User: The target is an integrase core domain protein from Acinetobacter. How does my starting minibinder sit on it?

Target: MDRQFTVTQPNKVWTTDITYIRTKQGWLYLCVMLDLFSRRIVGWQTSHRIDRQLVCDTFNYAMARQGYPTGVMVHSDQGSQYFSRDFRALLLTNDCTQSMSRSLAQYTAHVGIMQ

Starting design: EEKVRVLAAQRIEDDGEPKALVLFFRPGDDKLYAALKNLEPDEEVEAVEDGESSVTFDPEDADIYEVSGAQ

Model: The complexes are modeled, so every structure and outcome here is a prediction, not a measurement. The binder's strands cover a largely hydrophobic surface: L7, L23 and L32 meet target I41; A8, Q10, L21 and L23 meet target W44; and L36 and Y65 meet target I21. Binder E17 and E49 form salt bridges with target K24 and R65, respectively, and the binder's tail runs past target T15 and D17.

User: What does D14→L do? The aspartate rests against target T23 and K24 and hydrogen-bonds to the backbone of K24 and Q25.

Model: It is expected to hurt, so the starting design remains the parent, meaning the best design so far. No reliable pose emerges. Leucine's side chain cannot make those hydrogen bonds, which may explain the loss.

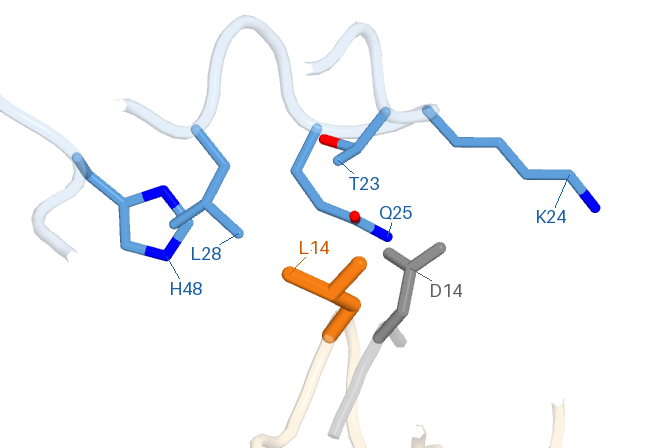
D14→L, with the old side chain in gray, the new in orange, and target residues including T23, K24 and Q25 in blue. Dashes in these pictures mark polar contacts in a single prediction; the text goes by what most predictions agree on, which may be fewer bonds.

User: And F25→R/G69→S? F25 lies against target R39, while the G69 backbone hydrogen-bonds to target T15 and D17.

Model: This design is expected to be a stronger binder and becomes the parent. R25 stays against target R39 and bonds to its backbone, despite their like charges. S69 keeps the bond to target T15 and nestles against T16 and D17, while binder Q10 gains a hydrogen bond to target T46. The added contacts may outweigh the repulsion, but neither mutation can be credited alone.

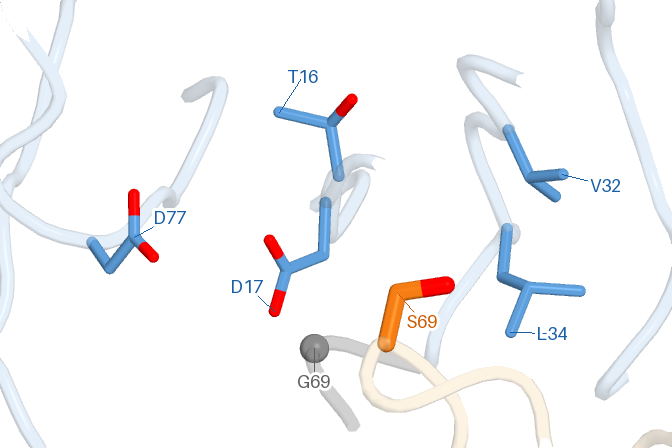
G69→S beside target T16, D17, V32 and L34.

User: A70, in the tail, only grazes target L34. What about A70→L?

Model: Little change is expected, and the parent stays. The leucine reaches target T15, but that contact apparently adds little.

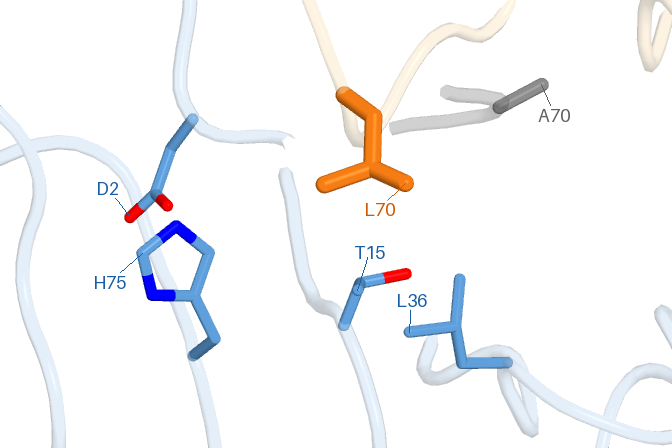
A70→L near target T15, L36 and H75, with the old binder overlaid on the new pose.

User: How does D30→N/S69→E fare? The D30 backbone bonds to target R39, and S69 contacts target T15, T16 and D17.

Model: The pair is expected to help, and both are carried forward. N30 keeps the backbone bond, while E69 lies against target L34 and forms a salt bridge with target R39. A negative charge plausibly suits that arginine, especially with binder R25 nearby, though this design does not separate the two mutations.

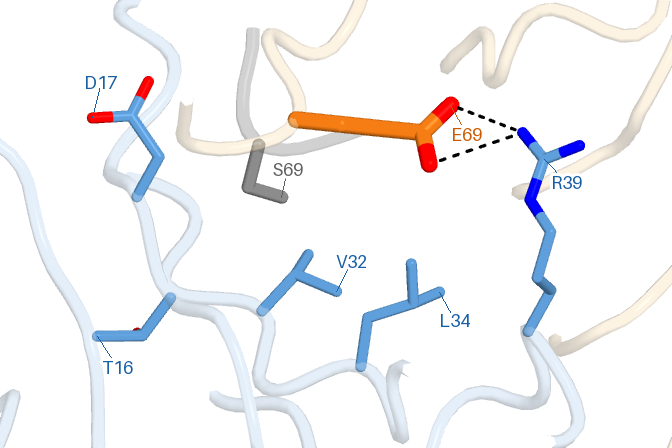
S69→E among target T16, D17, L34 and R39.

User: Consider L21→F/Y65→E. Binder L21 touches target W44; Y65 rests on target I21 and bonds to the backbone of target R22.

Model: A much weaker binder is expected, so both are dropped. F21 contacts target I21, L30, W44 and T46, and binder S68 gains a bond to target D17, but E65 only skims target T19 and Y20. Losing the tyrosine's contacts, crowding at binder position 21, or both could be responsible.

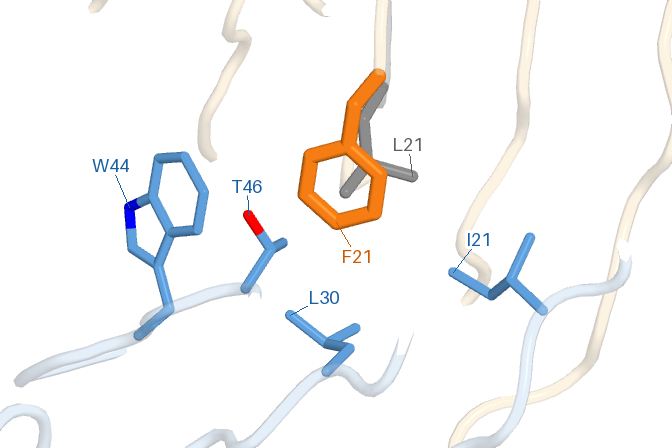
L21→F with target I21, L30, W44 and T46.

User: S53 sits in a loop with no lasting target contact. Does S53→V matter?

Model: It is expected to hurt and is not kept. Valine makes no lasting contact either, so the interface does not explain the result.

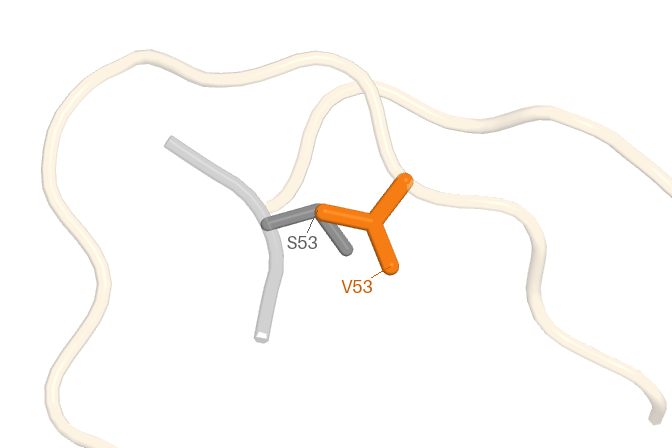
S53→V, with the old binder overlaid on the new pose and no target residue near enough to draw.

User: What about D50→S, where the loop aspartate just brushes target R40 and R65?

Model: Binding is expected to stay about level, and the parent keeps D50. The S50 backbone hydrogen-bonds to target R40, without evident benefit.

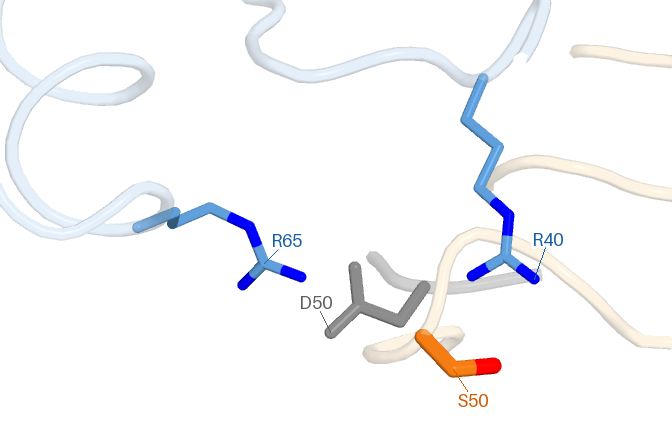
D50→S next to target R40 and R65.

User: And L21→Y/D50→H? That changes the leucine against target W44 and the same lightly touching aspartate.

Model: Together they are expected to hurt badly, and neither is kept. The binder's placement is too uncertain to read contacts from. A bulky, hydroxyl-bearing ring may fit poorly in the leucine's place, but the histidine could contribute too.

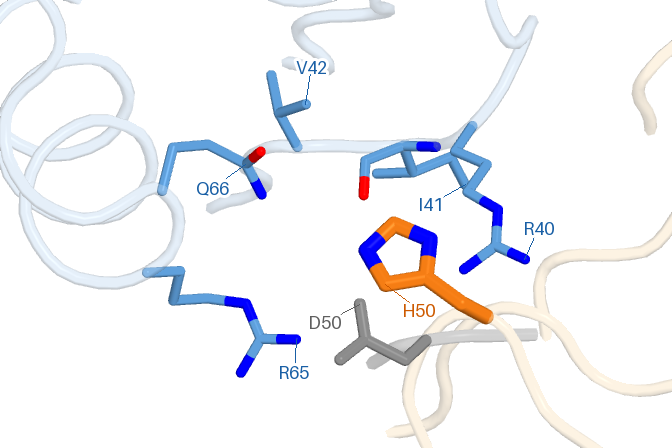
D50→H near target R40, I41 and R65.

User: What does L21→F do alone, replacing that leucine beside target W44?

Model: It is expected to give a much weaker binder, so leucine stays. The ring touches target L30, W44 and T46, yet more contact need not mean a better fit: its bulk may disturb how the neighboring strands settle. This mutation could account for the loss with L21→F/Y65→E, leaving the cost of Y65→E unclear.

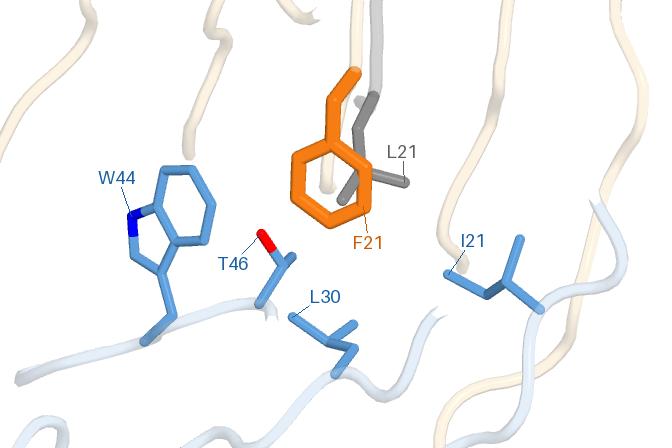
L21→F alone, facing target I21, L30, W44 and T46.

User: In the current parent, A70 lightly brushes target T15, T16 and H75. How does A70→L fare here?

Model: Here it is expected to help, and it joins the parent. L70 settles against target F5, a natural hydrophobic partner, and binder Q71 now touches and hydrogen-bonds to target D17. The earlier parent lacked N30 and E69, so those changes may position the tail to make use of the leucine.

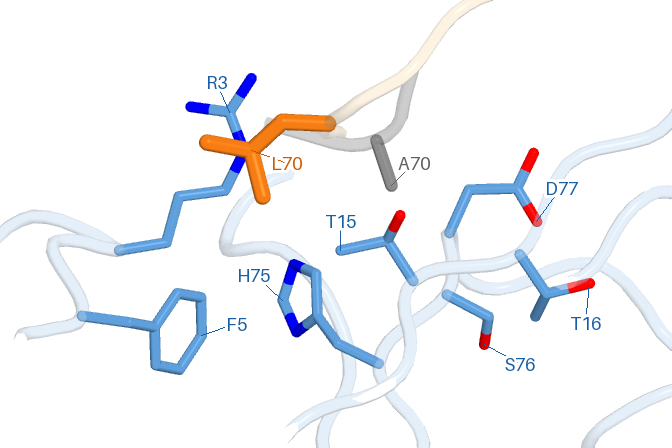
A70→L with target F5, T15, T16 and H75.

User: Q10 lies on target W44 and hydrogen-bonds to target T46. What happens with Q10→E?

Model: No real difference is expected, so Q10 remains. Glutamate keeps the contact with target W44 without the bond to T46, suggesting that this bond is not essential.

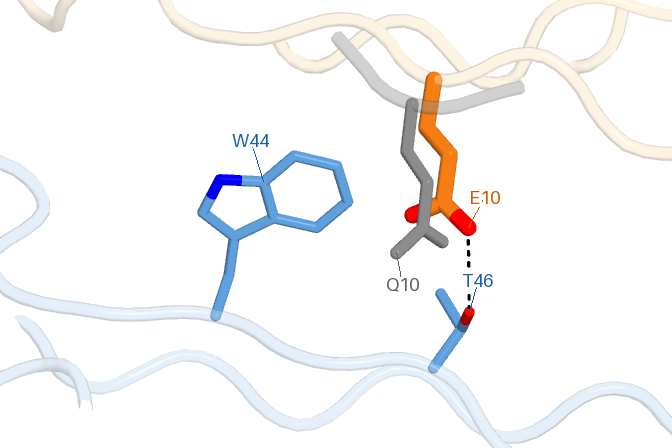
Q10→E beside target W44 and T46.

User: F57 is on a strand and has no persistent target contact. What about F57→L?

Model: A stronger binder is expected, making this the new parent. L57 also stays off the target, but contacts appear elsewhere: binder I12, L32 and E49 now press against target L28, L34 and R65, respectively. The smaller side chain may let the binder's sheet settle differently, an indirect and uncertain explanation.

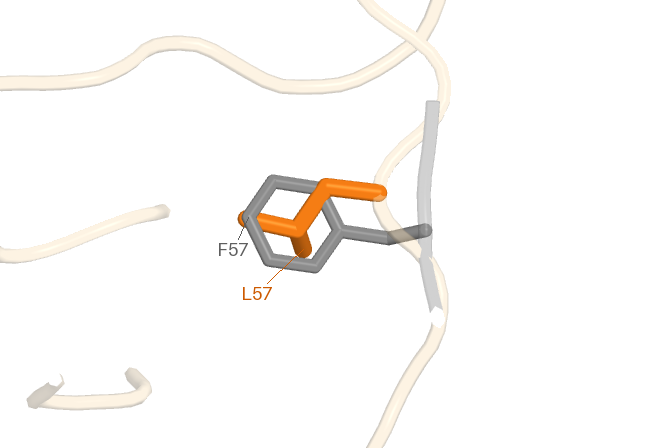
F57→L, with no target residue close enough to show.

User: And Q10→E/P59→I? Q10 still contacts target W44 and T46, while P59, in a loop, makes no stable contact.

Model: This design is expected to bind about as well as the parent and is not adopted. E10 only grazes target W44 and T46, and I59 finds no partner. Binder D50 gains contacts with target R40 and the I41 backbone, while binder I12 leaves target L28. These shifts may cancel out.

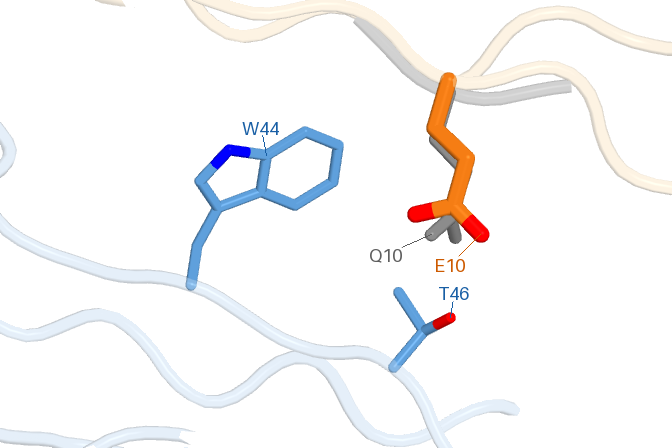
Q10→E from the paired design, with target W44 and T46.

User: How about L21→H/E49→Q? Binder L21 now rests on target I21 and L30, and E49 forms a salt bridge with target R65.

Model: The pair is expected to hurt greatly, leaving the parent unchanged. There is no dependable pose to inspect. Histidine brings a polar ring to a hydrophobic patch, and glutamine removes the charge that paired with target R65; either could be costly.

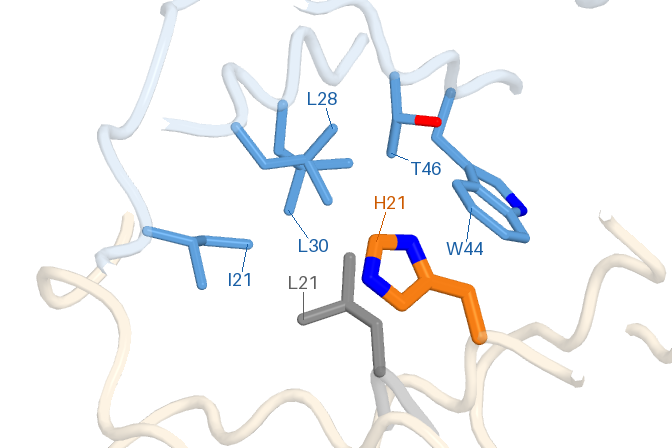
L21→H among target I21, L28, L30 and W44.

User: What of Q10→R/Y65→E? Q10 meets target W44 and T46; Y65 covers target T19 and I21 and bonds to the R22 backbone.

Model: This is expected to be a far weaker binder and is set aside. R10 lies on target W44 and bonds to its backbone, but E65 hardly reaches target T19 and Y20. Binder L21 shifts from target I21 and L30 to W44, binder I12 loses target L28, and binder D50 gains target R40. Both designs with Y65→E fare poorly, which casts suspicion on losing the tyrosine, although neither isolates it.

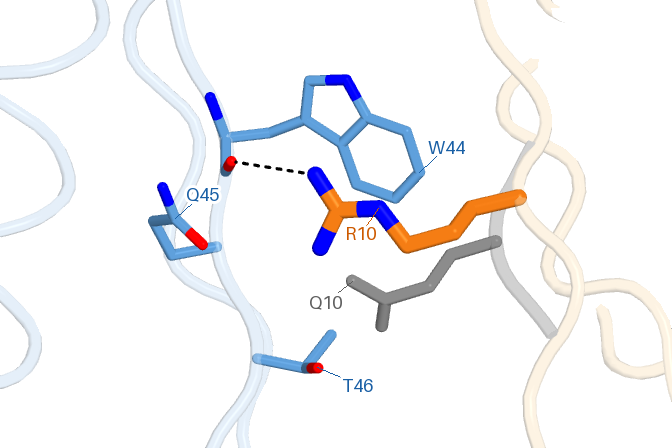
Q10→R alongside target W44, Q45 and T46.

User: S53 still has no lasting target contact. What does S53→V do in this parent?

Model: Again it is expected to hurt, so serine stays. V53 remains off the target, while binder I12 and E49 lose their packing against target L28 and R65. Branched valine may suit this loop's shape poorly, which would fit both results.

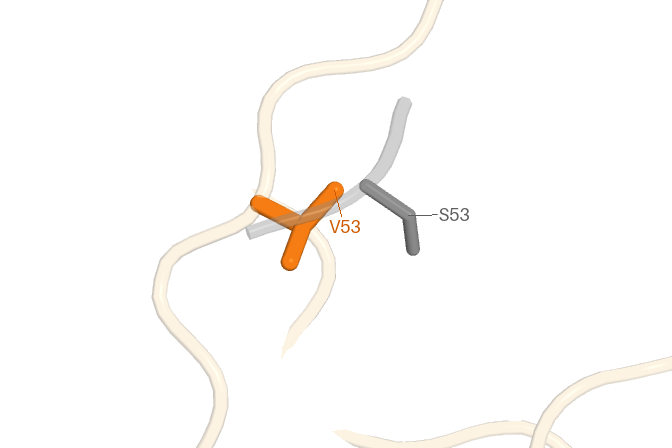
S53→V, with no target residue within drawing distance.

User: And Q10→N, shortening the side chain that lies on target W44 and bonds to T46?

Model: The expected effect is negligible, and the parent stands. N10 hydrogen-bonds to target W44 instead. Binder A47 and Q71 pick up target W44 and H75, while binder L23 and L70 lose target W44 and F5, perhaps an even trade.

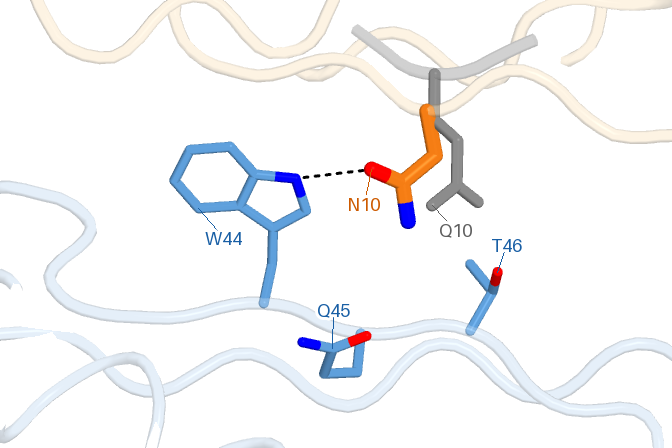
Q10→N near target W44, Q45 and T46.

User: What about E69→A? The glutamate touches target L34, pairs with target R39, and bonds through its backbone to target T15.

Model: A weaker binder is expected, so E69 is retained. Alanine keeps the backbone bond and touches target T16, but the salt bridge is gone. Binder L32 and L70 also lose target L34 and F5, although binder S68 gains a bond to target D17. This supports the idea that the glutamate side chain anchors the tail.

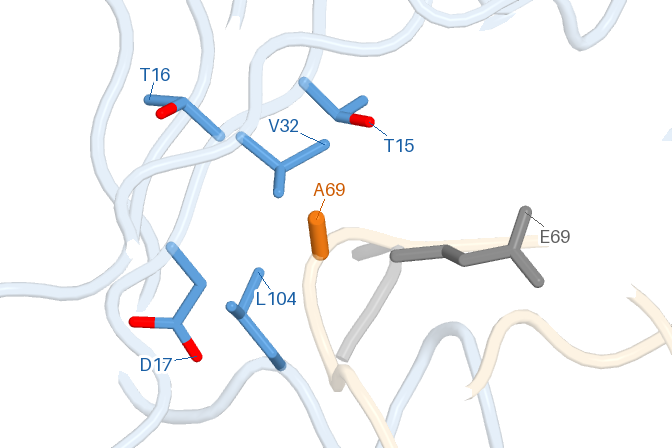
E69→A near target T15, T16 and D17, with the old binder overlaid on the new pose.

User: Which design comes out best overall?

Model: The one carrying F25→R/D30→N/F57→L/G69→E/A70→L, with position 69 changed by way of serine. It is expected to be a much stronger binder than the start, and its interface is predicted with confidence.

Its sequence: EEKVRVLAAQRIEDDGEPKALVLFRRPGDNKLYAALKNLEPDEEVEAVEDGESSVTLDPEDADIYEVSELQ

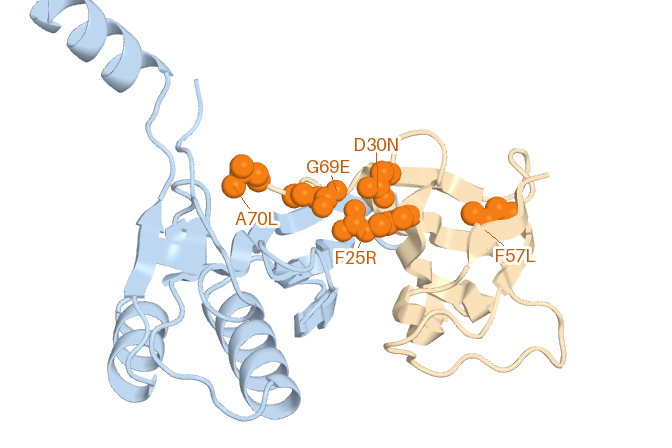
The whole final complex, with the target in pale blue, the binder in pale orange, and side chains that differ from the start as orange spheres.

User: So what does this target want from a binder?

Model: The predictions favor a hydrophobic sheet face, with binder L7, L21, L23, L32 and L36 covering target I21, L30, L34, I41 and W44. Binder position 21 prefers leucine: every design with a ring there fares far worse, though only phenylalanine appears alone.

Around that face, they favor side chains that hydrogen-bond to the target's backbone: binder D14, probably Y65, and possibly R25. In the tail, they favor glutamate at 69, facing target R39, and in that setting leucine at 70, reaching target F5. Binder position 10 is more forgiving, accepting glutamine, glutamate or asparagine, and 50 tolerates serine. Away from the interface, leucine is preferred to phenylalanine at 57.

The predictions argue against rings at binder position 21, leucine at 14, valine at 53, alanine at 69 and, less certainly, glutamate at 65.